Engineer: The target is uracil-DNA glycosylase: MKYKMTPNYRICKWYYCCPIKYFTDEKKLDSYWVDNYCLIGNTNCIRYQKEEAGVSHPDNLLPDGSIDSSLV

The starting nanobody, numbered sequentially like the target, is: QVQLVESGGGMVQPGGSLRLSCAASGFNFRYYPMSWVRRAPGKGPEWVSVILHSDRETSYADSVEGRFTISRDNAKNTLYLQMNSLKPEDTALYYCARVRTFEDIESSYWGQGTQVTVSS

The two are predicted to dock like this:
Amino acid sequence: MKYKMTPNYRICKWYYCCPIKYFTDEKKLDSYWVDNYCLIGNTNCIRYQKEEAGVSHPDNLLPDGSIDSSLV
Amino acid sequence: QVQLVESGGGMVQPGGSLRLSCAASGFNFRYYPMSWVRRAPGKGPEWVSVILHSDRETSYADSVEGRFTISRDNAKNTLYLQMNSLKPEDTALYYCARVRTFEDIESSYWGQGTQVTVSS
């Protein structure tokens, strides 16, 4: 299995403090990212991986590792 | 580099008021939840209050609810704590914090703190 599939997914521990939530709440970013990464604790998220490793990353880094320069 | 500078602490008598300020720089302040955290003498850190991206989404420790008000000015990159009806148990070093996760207070980015002392 690529990741744990259970009916009780754990929300990403960084979610409430992540710029991805901010951009989604401000309607600057499609809800796809929050829905497919943050709210199900998807550890394939590059932001999650960098945060766990203590590695600096920009606010506009998306979960797939791409950078969206239009997010401000 | 995250920089948080607290100010506004001091000595007050019970029942008094203080307003704390925190100047933030080195990050996009408006994207991040912010918090006030305090360390009382001989005690570990305690979440006092949290504010999300907007000033409408706030929470407070039970011990301060109704007496303290957190607010933020995203245009000025400044976080505030209005403290009313102060009690001796509010005596602590108060830190401005950029919250990293609500599950681990120690992982936050902290300022150096401002001392609040409430005594007769």

Analyst: All structures and binding outcomes here are computed predictions, and none has been checked by experiment.

Engineer: What does changing the binder's Tyr31 to Arg do?

Analyst: The mutant is predicted to bind far worse. In CDR1, the Tyr31 ring lies against the target's Tyr22, Phe23, Asp59 and Val72, whereas with Arg no reliable complex emerges. A flexible, charged chain probably suits this largely hydrophobic patch poorly, even with an aspartate nearby.

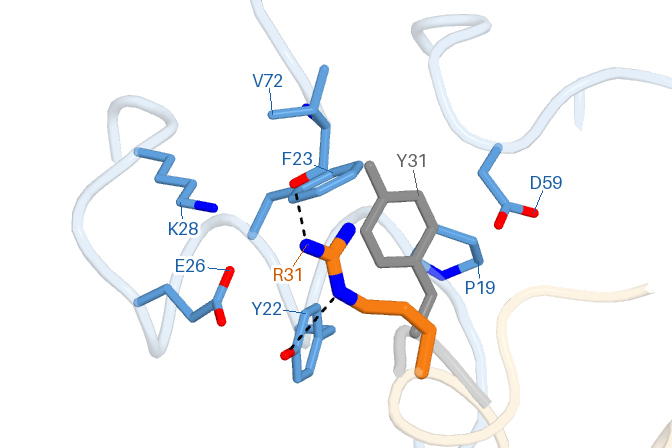
Tyr31 to Arg, with the old side chain gray, the new one orange and target residues blue, including Tyr22, Phe23, Asp59 and Val72. The close-ups each come from a single predicted structure, whose polar contacts are dashed; the text counts only contacts that most of the models share.

Engineer: What about Val99 to Pro with Ser107 to Arg, both in CDR3?

Analyst: This pair is predicted to bind better and becomes the running best. Pro99 rests on the target's Cys17 as Val did, and neither Ser nor Arg at 107 makes a consistent contact. The binder's Arg100 stops packing against target Glu51, and its Thr101 loses a hydrogen bond to the backbone of target Lys13. Proline may stiffen the loop, but the contacts don't explain the gain, and neither substitution can be credited alone.

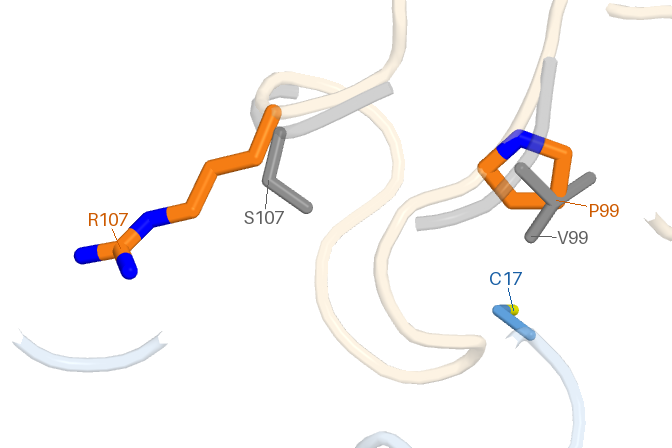
Val99 to Pro and Ser107 to Arg, with the target's Cys17.

Engineer: And Arg30 to His together with Arg100 to Leu?

Analyst: Predicted binding is far worse, with no dependable placement on the target. Arg30 had leaned on the target's Tyr22, while Arg100 lay against its Trp14 and formed a salt bridge with its Glu51. Leucine cannot keep that charge pair, a plausible cost, though His30 may contribute.

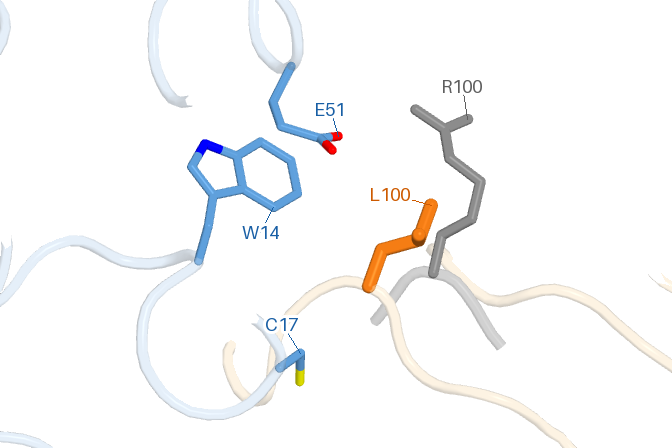
Arg100 to Leu, with the target's Trp14, Cys17 and Glu51.

Engineer: How does Pro33 to Leu fare with Phe102 to Leu?

Analyst: It is predicted to bind worse than the running best. Leu33 keeps proline's contact with the target's Cys17 and adds the neighbouring Tyr16. Leu102, however, reaches only Tyr16 where Phe covered both, and the binder's Pro99 also loses Cys17. The larger residue at 33 may crowd CDR3 away from that cysteine.

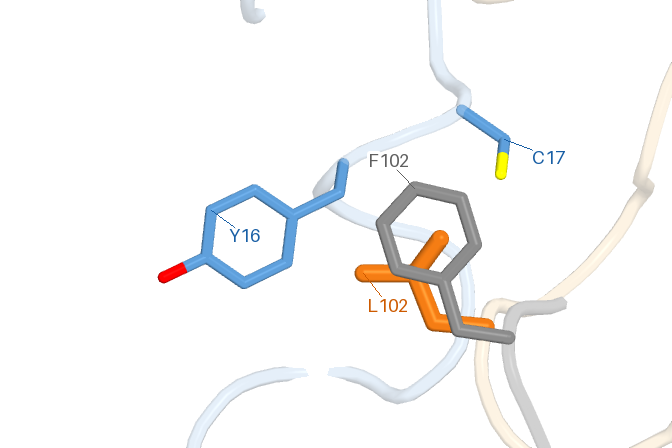
Phe102 to Leu, beside the target's Tyr16 and Cys17.

Engineer: Suppose Phe102 to Leu comes with Tyr31 to Phe instead?

Analyst: That mutant is predicted to bind better, and both substitutions carry forward. Phe31 keeps the tyrosine's contacts with the target's Pro19, Tyr22, Phe23, Asp59 and Val72, so the hydroxyl looks dispensable. Leu102 now covers both target Tyr16 and Cys17, as Phe did, which casts suspicion on Leu33 in the previous mutant. The only new encounter puts the binder's Arg30 near the like-charged target Lys28, so the source of the gain is unclear.

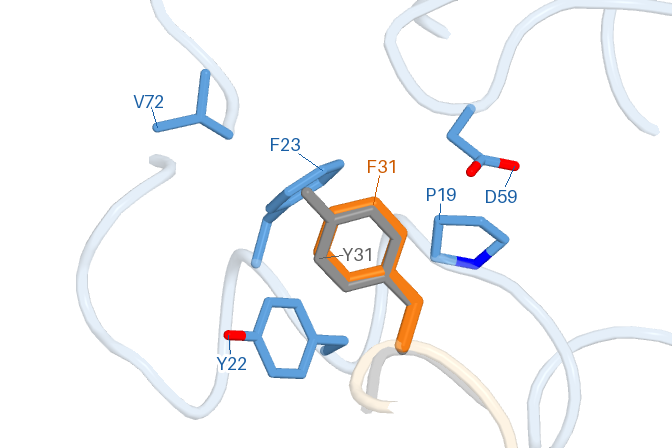
Tyr31 to Phe, among the target's Pro19, Tyr22, Phe23, Asp59 and Val72.

Engineer: What happens with Tyr32 to Ile and Glu57 to Asp?

Analyst: The prediction is much worse binding, and no trustworthy complex. Tyr32 in CDR1 sits against the target's Pro19 and Asp59 and hydrogen-bonds to that aspartate, while Glu57 in CDR2 only grazes target Lys21. Isoleucine has neither ring nor hydroxyl, making it the likelier cause.

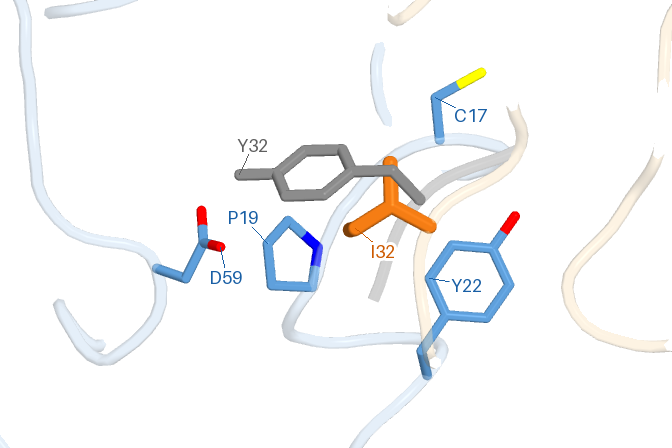
Tyr32 to Ile, with the target's Cys17, Pro19, Tyr22 and Asp59.

Engineer: And Arg107 to Leu by itself?

Analyst: It is predicted to bind far worse, with no convincing bound arrangement. Arg107 only brushes the target's Trp14 in the running best, so its contacts don't account for such a large drop.

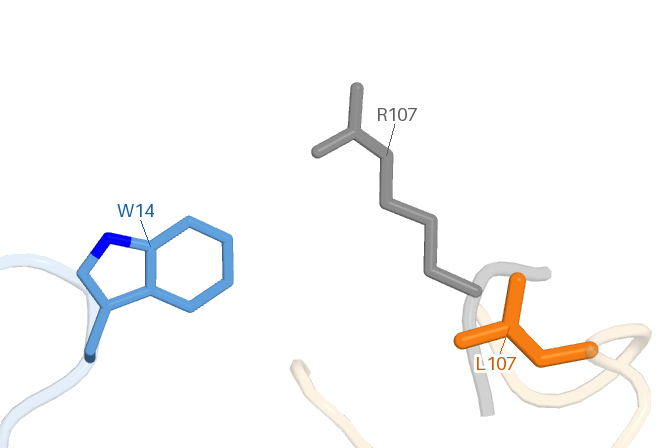
Arg107 to Leu, laid onto the earlier design's pose beside the target's Trp14.

Engineer: What comes of Pro33 to Tyr plus His53 to Leu?

Analyst: Far worse binding is predicted, and the nanobody has no clear position. Pro33 had touched the target's Cys17, and His53 in CDR2 had met its Tyr22 and Asp25, hydrogen-bonding to the latter. Tyrosine may be too bulky at 33, and leucine offers no ring to target Tyr22, but the two effects can't be separated.

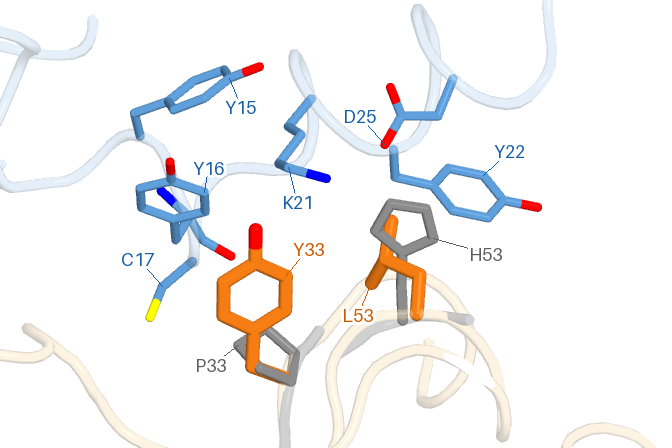
Pro33 to Tyr and His53 to Leu, laid onto the earlier design's pose, with the target's Tyr16, Cys17, Tyr22 and Asp25.

Engineer: How about Asn28 to Glu with Tyr32 to Leu?

Analyst: This mutant is expected to bind far worse, and it yields no reliable complex. Both original residues hydrogen-bond to the target's Asp59. Leucine's side chain cannot do so, and glutamate would bring a negative charge toward that carboxylate, so either could hurt.

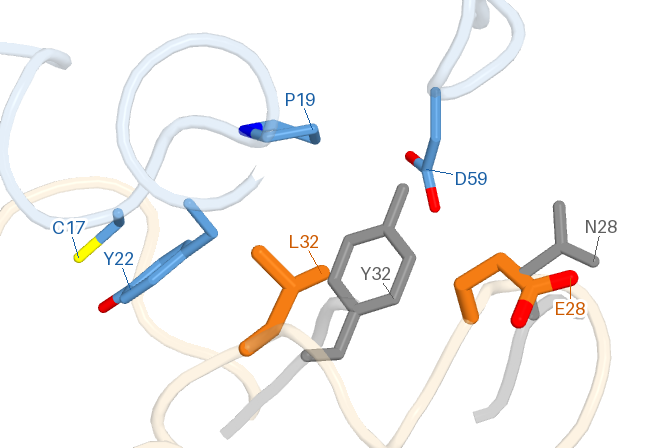
Asn28 to Glu and Tyr32 to Leu, near the target's Pro19 and Asp59.

Engineer: What if Tyr32 to Val is paired with Leu102 to Phe?

Analyst: Modelled binding is much worse. Phe102 covers the target's Tyr16 and Cys17 just as Leu does. Val32, though, gives up target Pro19 and Asp59 and scarcely reaches Cys17, while the binder's Phe31 also loses Pro19. That points to valine being too short and unable to hydrogen-bond.

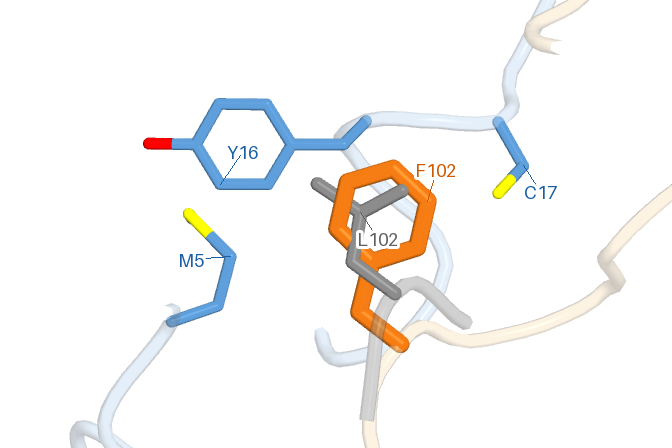
Leu102 to Phe, with the old binder laid onto the new pose, near the target's Met5, Tyr16 and Cys17.

Engineer: And Tyr32 to Phe alone?

Analyst: It is predicted to bind far worse, leaving no credible docked structure. Phenylalanine retains the ring that lay on the target's Pro19 and lacks only the hydroxyl. This suggests that the hydrogen bond to target Asp59 is central, in contrast to binder position 31, where the same substitution is tolerated.

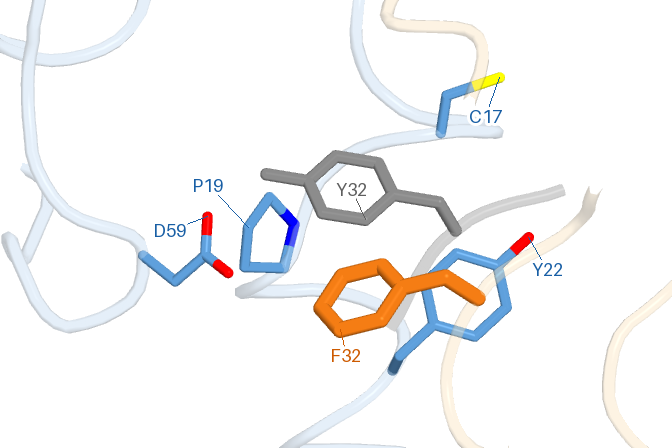
Tyr32 to Phe, with the target's Cys17, Pro19, Tyr22 and Asp59.

Engineer: What do Arg30 to Met and Tyr32 to Asn give?

Analyst: Together they are predicted to bind far worse. Met30 stays against the target's Tyr22 and removes the like-charge pairing with its Lys28, but loses arginine's hydrogen bond to that tyrosine. Asn32 merely skims target Cys17, leaving Pro19 and Asp59. The binder's Phe31 also loses Pro19, and its Arg100 loses a hydrogen bond to the backbone of target Glu51. Polarity without tyrosine's reach seems insufficient at 32.

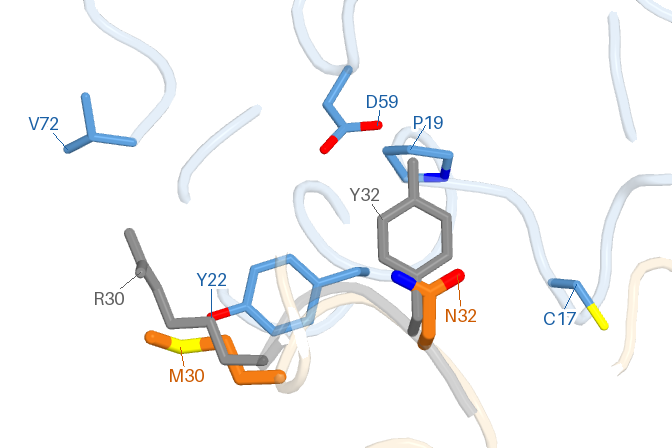
Arg30 to Met and Tyr32 to Asn, with the target's Cys17, Pro19, Tyr22 and Asp59.

Engineer: What about Tyr32 to Leu with Pro99 to Gln?

Analyst: Much worse binding is expected, and the bound arrangement is uncertain. The substitutions remove the tyrosine that holds the target's Pro19 and Asp59 and the proline on its Cys17. Losing Tyr32 could be enough, so this says little about glutamine at 99.

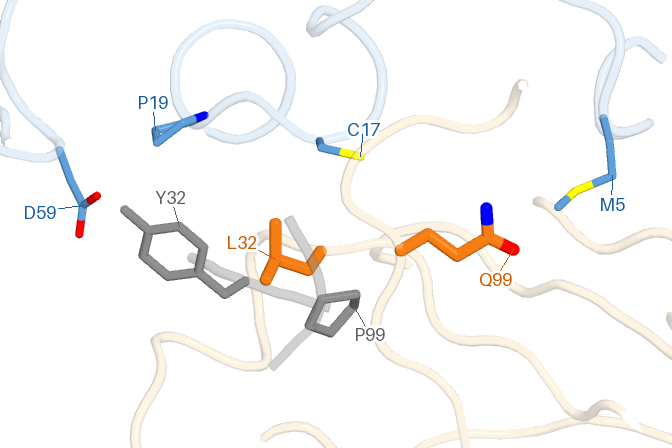
Tyr32 to Leu and Pro99 to Gln, with the target's Met5, Cys17, Pro19 and Asp59.

Engineer: How does His53 to Tyr do?

Analyst: It is predicted to bind better and becomes the running best. Tyr53 stays on the target's Tyr22 but gives up histidine's packing and hydrogen bond with target Asp25. Elsewhere, the binder's Arg107 settles against target Trp14, Phe31 leaves target Pro19, and Arg30 no longer packs against target Tyr22 or sits near target Lys28. A larger aromatic face, perhaps helped by less charge repulsion, may outweigh the lost bond.

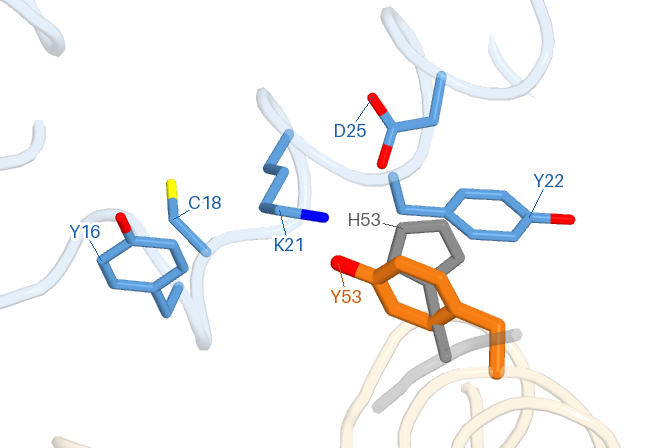
His53 to Tyr, with the target's Lys21, Tyr22 and Asp25.

Engineer: And Arg107 to Ser?

Analyst: Predicted binding is about the same, so the running best keeps Arg107. Serine loses the contact with the target's Trp14 but also removes a positive charge near its Lys13, and these may cancel. Since arginine appears dispensable, the earlier drop with Leu107 probably reflects something about leucine itself.

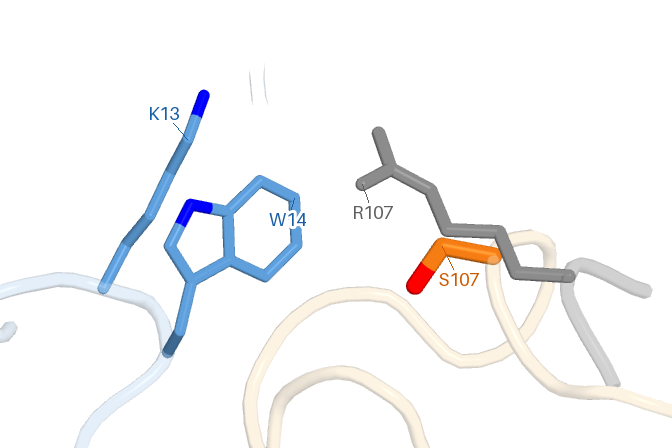
Arg107 to Ser, with the target's Lys13 and Trp14.

Engineer: What does Tyr32 to Phe do now that the binder has Tyr53?

Analyst: Again the mutant is predicted to bind far worse, with no dependable complex. Tyr32 still hydrogen-bonds to the target's Asp59 in the running best, and the gain at 53 apparently cannot make up for that hydroxyl.

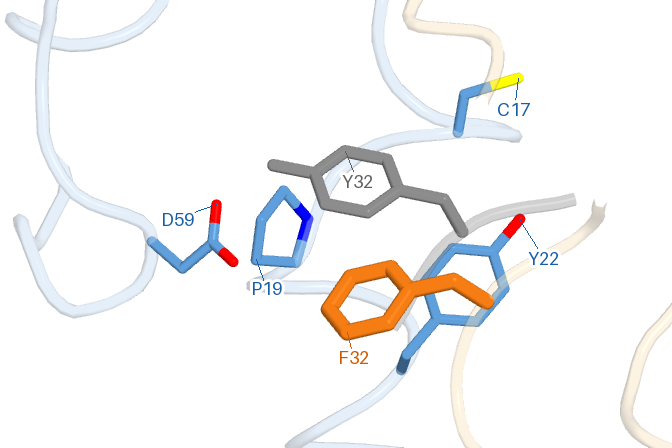
Tyr32 to Phe, near the target's Cys17, Pro19, Tyr22 and Asp59.

Engineer: And Asn28 to Asp with Tyr53 to Asn?

Analyst: This pair is predicted to bind far worse. Asp28 replaces a hydrogen bond to the target's Asp59 with a meeting of negative charges, and Asn53 trades packing on target Tyr22 for a hydrogen bond to target Lys21. The nanobody shifts: its Tyr32 loses target Pro19 and the bond to Asp59, its Phe31 swaps target Val72 for Pro19, and its Arg30 returns to target Tyr22 and Lys28. Repulsion and the missing ring may both contribute.

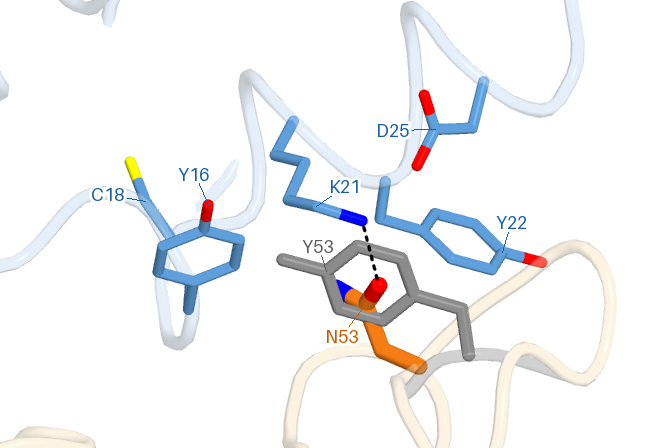
Tyr53 to Asn, with the old binder laid onto the new pose, near the target's Lys21, Tyr22 and Asp25.

Engineer: Which design is best overall?

Analyst: The one carrying Tyr31 to Phe, His53 to Tyr, Val99 to Pro, Phe102 to Leu and Ser107 to Arg. It is predicted to bind far better than the start, with a confidently modelled interface. Its sequence is: QVQLVESGGGMVQPGGSLRLSCAASGFNFRFYPMSWVRRAPGKGPEWVSVILYSDRETSYADSVEGRFTISRDNAKNTLYLQMNSLKPEDTALYYCARPRTLEDIERSYWGQGTQVTVSS

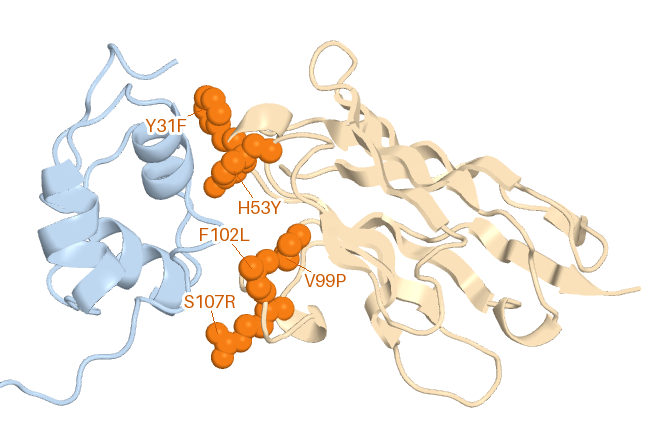
The whole final complex, with the target pale blue, the binder pale orange and side chains that differ from the start as orange spheres.

Engineer: So what does this target want from a binder?

Analyst: The predictions favor neutral hydrogen-bond partners for the target's Asp59: Tyr at binder position 32 above all and, less certainly, Asn at 28. They favor aromatic rings around target Tyr22, with Phe31 also covering target Phe23 and Val72, and Tyr preferred to His at 53. Around target Cys17, the best design uses compact prolines at 33 and 99, plus Leu102, which also meets target Tyr16. Its Arg100 and Thr101 lie against target Trp14, and Arg100 pairs with target Glu51, although none of those five positions is tested alone.

The predictions argue against replacing Tyr32, even with Phe, and against Arg at 31 or Leu at 107. On the weaker evidence of paired substitutions, they also discourage acidic residues at 28, bulk at 33, losing the ring at 53 and losing the positive charge at 100.